Q: What is the target?

A: It is a metallo-beta-lactamase domain-containing protein from Halobacteria, or possibly one domain of it.

Q: Here is the target sequence: MTVTAVADGVYTIQFDHVRVFVIEDRPTGATTLVDAAFPDDGEELVEILESEFGGVDRLVITHGDEGHFGGTPAVLDAFDPELLVPGGAKGFYDALDVEADRHFRHDDVLDGGIRIVQVPGHTVANSGLLLEDDGVFIAGDVVEGSDRRGLPPGFLVPPAAQFNDLSHEEAERNLVKLFEYDIETVLVSHGTHVEEDPLGKLDDWLIDRQWTLSY

And here is the starting minibinder, 65 residues long: SKEDEEIIGILQELIEILNNIIEFLREKVREYKGKDKKLAKSLDIIVDELKFIVFVSRYVIRQLQ

Where do they meet?

A: Two binder helices face a site made of target helices and loops. It has a hydrophobic patch (Leu151, Pro152, Phe155, Trp205) and a polar stretch around His168, Glu169, Glu170 and Glu172. All structures and binding outcomes here are computed predictions, and none has been measured.

Q: What is the predicted effect of V29G with K51A on binding?

A: Negative. The binder's Lys51 forms a salt bridge with target Glu172, hydrogen-bonds to the Trp205 backbone and rests against His168 and Trp205. Alanine keeps only the Trp205 packing. Val29 merely grazes target Ser167, so losing the lysine is the likelier cause, though glycine may also loosen the first helix.

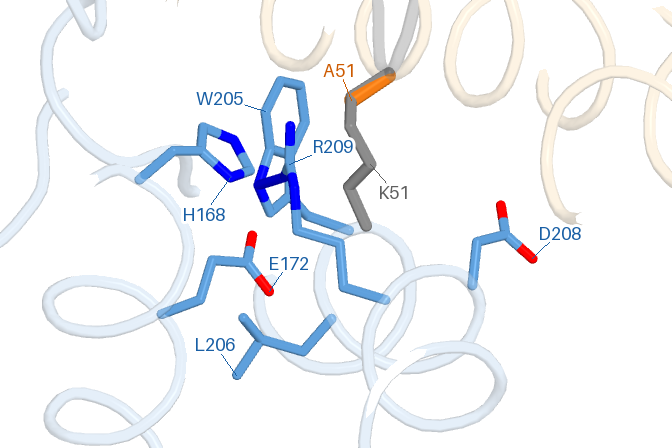
K51A near target His168, Glu172 and Trp205, with the old side chain gray, the new one orange and target residues blue. Dashes in these pictures mark polar contacts in a single prediction; the text follows the consensus of the predictions, so the two can differ.

Q: Does F55N with R58L improve binding?

A: No, predicted binding is far worse. The binder's Phe55 spans target Leu151, Phe155, Asp204 and Trp205, whereas the small, polar asparagine reaches only Trp205. Leu58 loses the arginine's contact with target Ile207, and binder Lys51 lets go of Trp205. A new backbone hydrogen bond from Asn55 apparently cannot repay these losses.

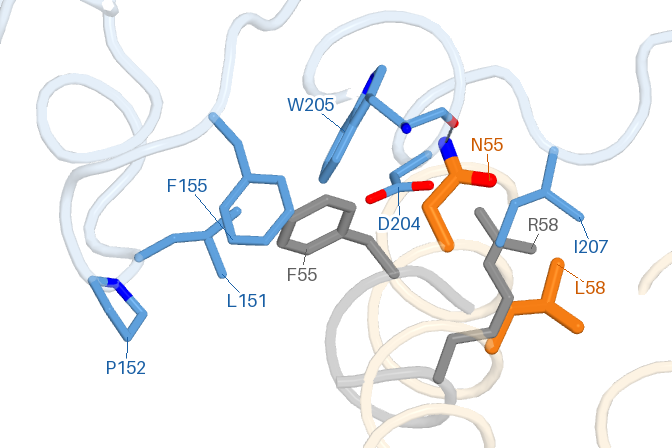
F55N and R58L beside target Leu151, Phe155, Trp205 and Ile207.

Q: True or false: R26L, D44N and R58K together would cost some binding.

A: True, a great deal is predicted to be lost. In the current lead, Arg26 engages target His168, Glu169 and Glu172, Asp44 hydrogen-bonds to the His168 backbone, and Arg58 lies against Ile207. The mutant cannot be placed reliably on the target, so there are no new contacts to interpret.

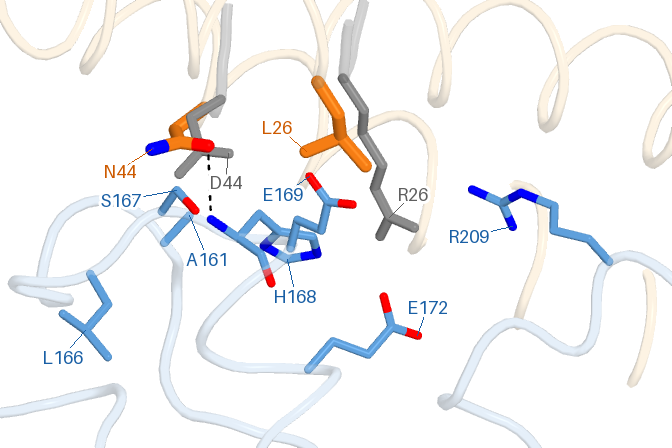
D44N and R26L near target Ser167, His168, Glu169 and Glu172.

Q: Is E23W with K51W a gain-of-affinity pair?

A: No, it reduces predicted affinity. Binder position 23 goes from no stable contact to just brushing target Trp211. Trp51 keeps the lysine's contacts with target His168 and Trp205 and adds Ile207 and Gln210, but gives up the Glu172 salt bridge. This suggests that charge is worth more than extra packing here.

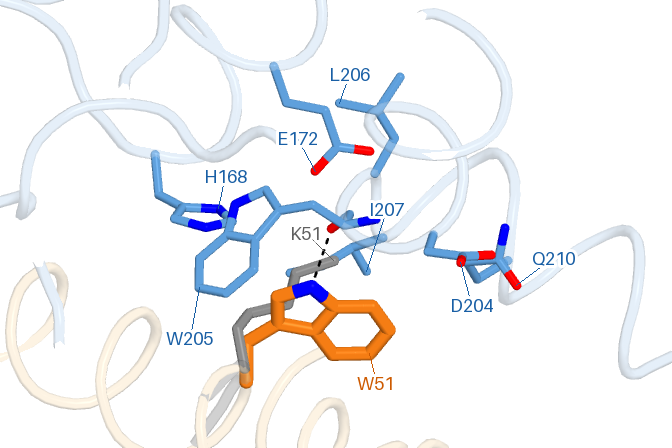
K51W among target His168, Glu172, Trp205, Ile207 and Gln210.

Q: My colleague thinks the D44T, F55N mutant binds more poorly than the current lead. Is that so?

A: Yes, the predictions agree, by a wide margin. It replaces both the aspartate that holds the target's His168 backbone and the ring that covers the hydrophobic patch. No dependable bound arrangement emerges, perhaps because both parts of the interface are disturbed at once.

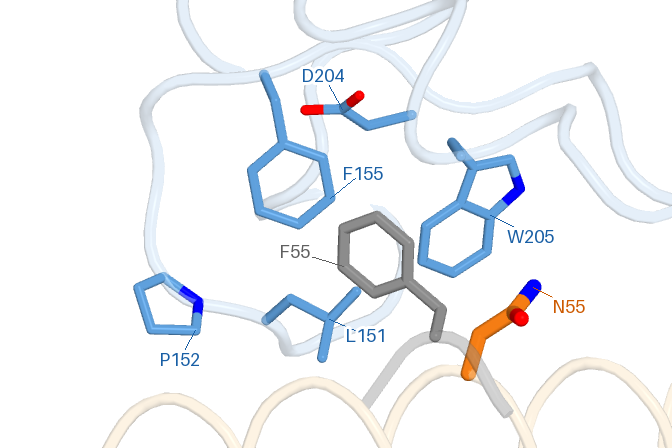
F55N facing target Leu151, Phe155, Asp204 and Trp205.

Q: What is the expected effect of I45V with F52Y?

A: Neutral. Binder Val45 meets target Gln162 just as isoleucine does. Tyr52 retains the phenylalanine's contact with target Leu151 and adds a hydrogen bond to the Gly150 backbone, with no evident net benefit. The starting design remains the current lead.

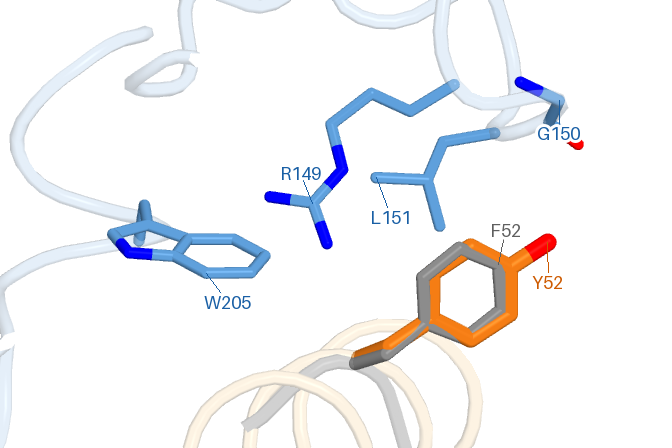
F52Y beside target Arg149, Gly150, Leu151 and Trp205.

Q: Does V47A with V56L improve binding?

A: Yes, predicted binding improves. Binder Val56 only skims target Leu151, while the longer leucine reaches Pro152. Ala47 gives up the valine's contact with target His168, and several other His168 contacts go too, but binder Ile45 and Phe52 pick up Ala161 and Gly150, respectively. Better hydrophobic coverage is a plausible reason, though neither replacement is isolated. Both carry forward.

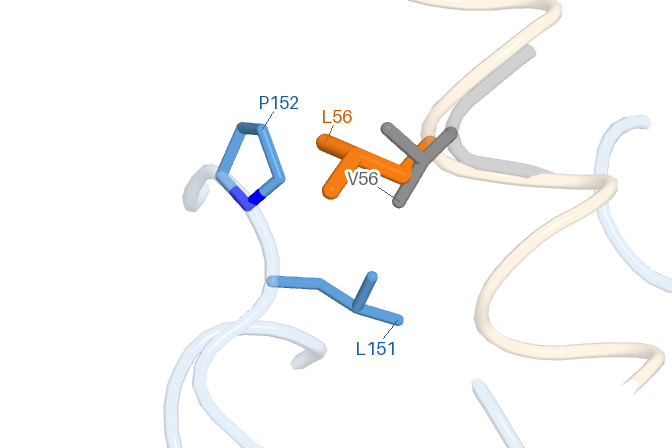
V56L next to target Leu151 and Pro152.

Q: True or false: F55V with L56G would cost some binding.

A: True, and the computed loss is large. Binder Val55 still touches target Leu151 and Trp205 but falls short of Phe155 and Asp204, and Gly56 loses Pro152. Valine is hydrophobic too, so size probably matters on this patch. Glycine may also weaken the helix.

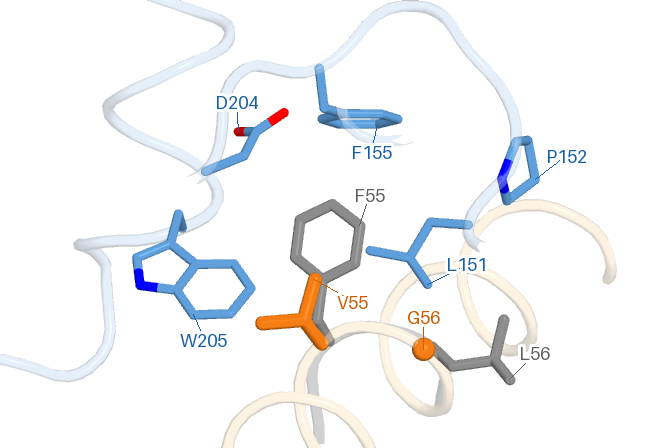
F55V and L56G facing target Leu151, Pro152, Phe155 and Trp205.

Q: Is K51R with R58V a gain-of-affinity pair?

A: No, it sharply reduces predicted affinity. Binder Arg51 preserves the lysine's bonds to target Glu172 and Trp205 and adds packing against His168. Arg58, which in the current lead pairs with target Asp208, becomes a valine touching Trp211, and the binder shifts position. The lost salt bridge and the shift look like the more probable causes.

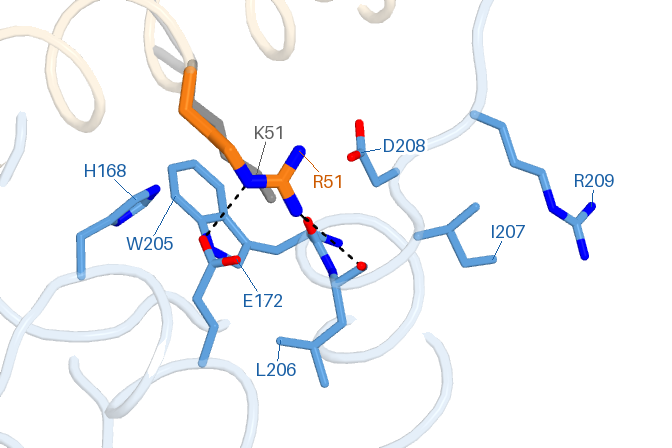
K51R among target His168, Glu172, Trp205 and Arg209.

Q: My colleague expects the K33A, K41S mutant to bind more poorly than the current lead. Do the predictions agree?

A: Yes, modelled binding is weaker. Binder Lys33 forms a salt bridge with target Glu170, and Lys41 hydrogen-bonds to the backbone of Ala161 and Asn164. Neither alanine nor serine holds a lasting contact, presumably because both are too short.

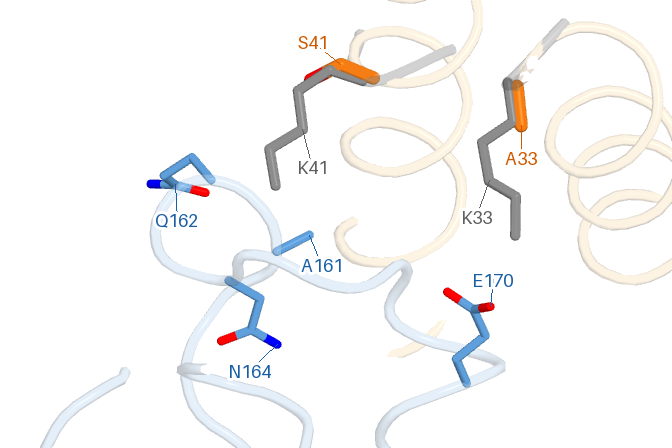
K41S and K33A near target Ala161, Gln162, Asn164 and Glu170.

Q: How is R26E with F52Q predicted to affect binding?

A: Positively. Binder Arg26 pairs with target Glu172 but sits near the like-charged Arg209. Glutamate forms a salt bridge with Arg209 instead and hydrogen-bonds to His168, although it lies close to acidic Glu169. Binder Gln52 keeps the contact with Leu151, loses Gly150, and adds Trp205 and a hydrogen bond to Arg149. Either replacement could drive the gain, and both join the current lead.

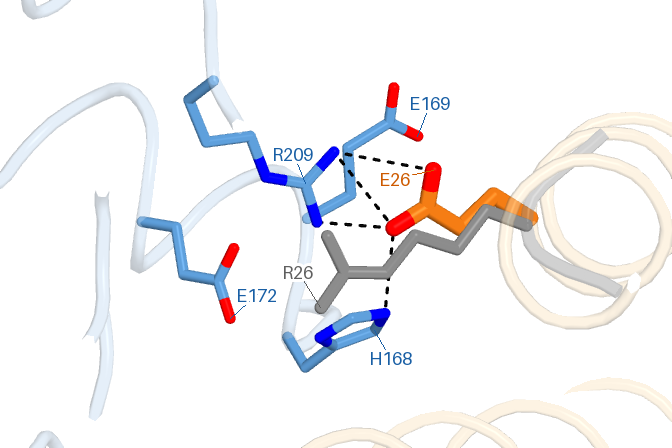
R26E among target His168, Glu169, Glu172 and Arg209.

Q: Do D4S, N20G and Y32R improve binding?

A: No, they are predicted to be roughly neutral. None of these positions on the binder's first helix has a persistent target contact before or after, which probably explains it. They are not kept.

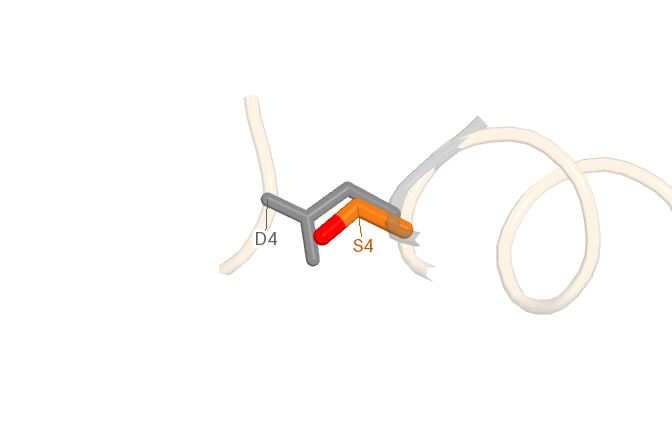
D4S, with no target residue close enough to be drawn.

Q: True or false: E27K, K51R and Q52V together would cost some binding.

A: False; the mutant gains predicted binding. Binder Arg51 keeps the Glu172 salt bridge and the Trp205 contacts, and also lies against target His168 and Arg209, despite the latter's like charge. Val52 gives up target Arg149 but stays against Leu151 and Trp205, which may suit a compact hydrophobic side chain. Position 27 makes no stable contact either way. All three carry forward, with the credit unresolved. Since K51R fits here, its earlier partner R58V looks more suspect.

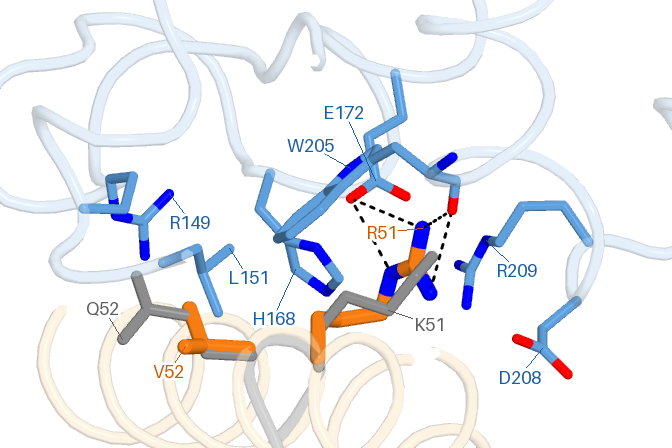
K51R and Q52V near target Leu151, His168, Glu172, Trp205 and Arg209.

Q: Is D44Y, D48W and R58H a gain-of-affinity combination?

A: No, computed affinity falls steeply. In the current lead, Asp44 and Asp48 hydrogen-bond to the target backbone at His168 and Ala161, while Asp48 pairs with Arg149 and Arg58 with Asp208. Bulky rings probably cannot stand in for such close polar contacts, but the mutant's placement is too uncertain to confirm that.

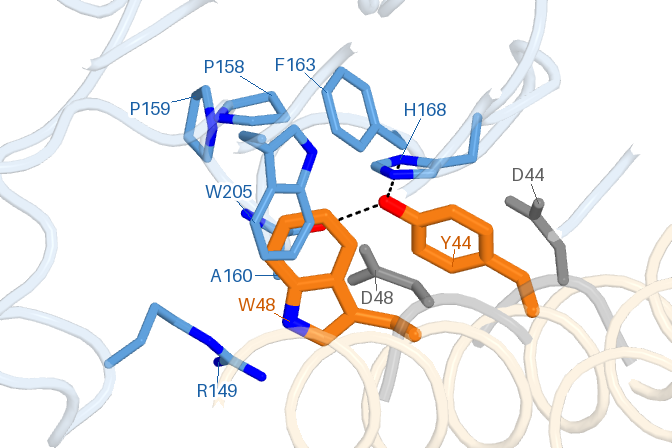
D48W and D44Y near target Arg149, Ala160, His168 and Trp205.

Q: Is it true, as my colleague thinks, that the E26M, K33R, D44L mutant binds more poorly than the current lead?

A: Yes, it is predicted to bind far more poorly. Binder Met26 touches target Trp211 in place of the glutamate's bonds to His168 and Arg209. Leu44 still lies against His168, but its side chain cannot hydrogen-bond to the backbone. Arg33 moves the salt bridge from target Glu170 to Glu169, and binder Asn19 loses Asp208. The missing polar bonds plausibly outweigh the new packing.

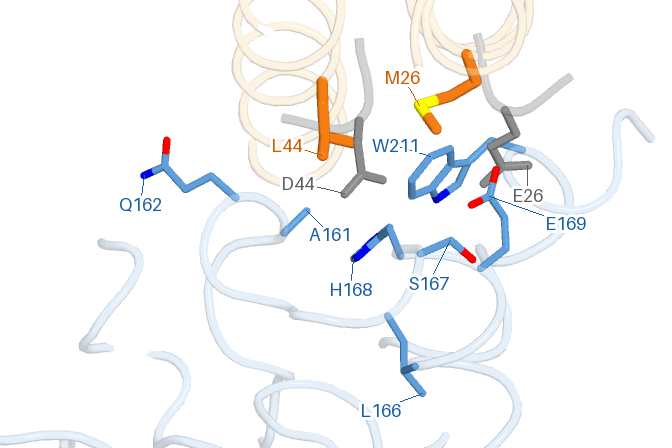
D44L and E26M near target Ala161, His168, Glu169 and Trp211.

Q: What is the modelled effect of V29K with K41E?

A: Negative. Binder Lys29 gains a hydrogen bond to target Ser167, which valine hardly reaches. Glu41, however, loses the lysine's hold on target Ala161, Gln162 and Asn164. Backbone carbonyls need a hydrogen-bond donor, which a charged glutamate lacks, and that is the likely cost.

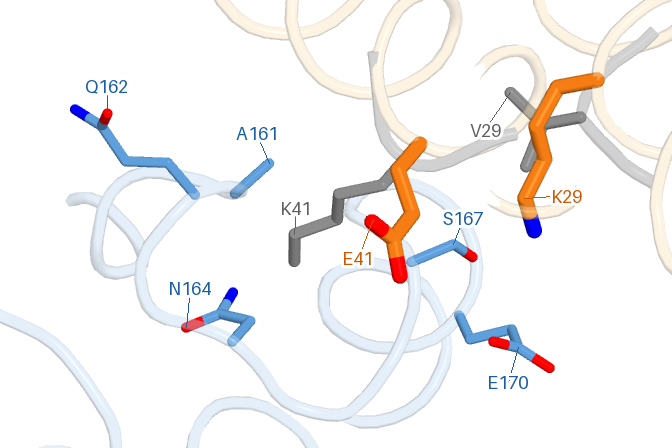
K41E and V29K near target Ala161, Gln162, Asn164 and Ser167.

Q: Which design comes out best overall?

A: The one carrying R26E, E27K, V47A, K51R, F52V and V56L relative to the start. It is predicted to bind far better than the starting design, and its interface is modelled with confidence.

Its sequence is: SKEDEEIIGILQELIEILNNIIEFLEKKVREYKGKDKKLAKSLDIIADELRVIVFLSRYVIRQLQ

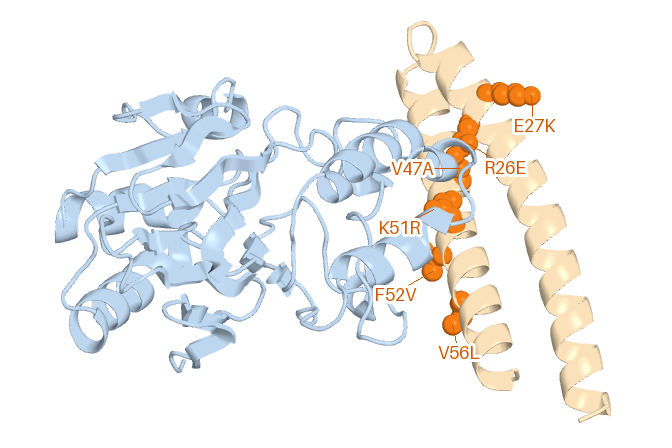
The whole final complex, with the target pale blue, the binder pale orange and side chains that differ from the start as orange spheres.

Q: So what does this target want from a binder?

A: Every mutant combines replacements, so each position's role is an inference. Over the target's hydrophobic patch, the predictions favor a large ring at binder position 55 and leucine at 56. Position 52 is more tolerant, accommodating phenylalanine, tyrosine, glutamine or, in the best design, valine.

Around that patch, they favor matched polar partners. Binder Asp44 and Lys41 hold the target backbone, and lysine or arginine at 51 pairs with target Glu172. Binder Glu26, Lys33, Asp48 and Arg58 pair with target Arg209, Glu170, Arg149 and Asp208, respectively.

They disfavor shrinking positions 55 and 56, removing the positive charge at 41 or 51, and trading close polar bonds for hydrophobic bulk. Asp44 and Arg58 look safest left alone, since every mutant that replaces either is predicted to bind far worse.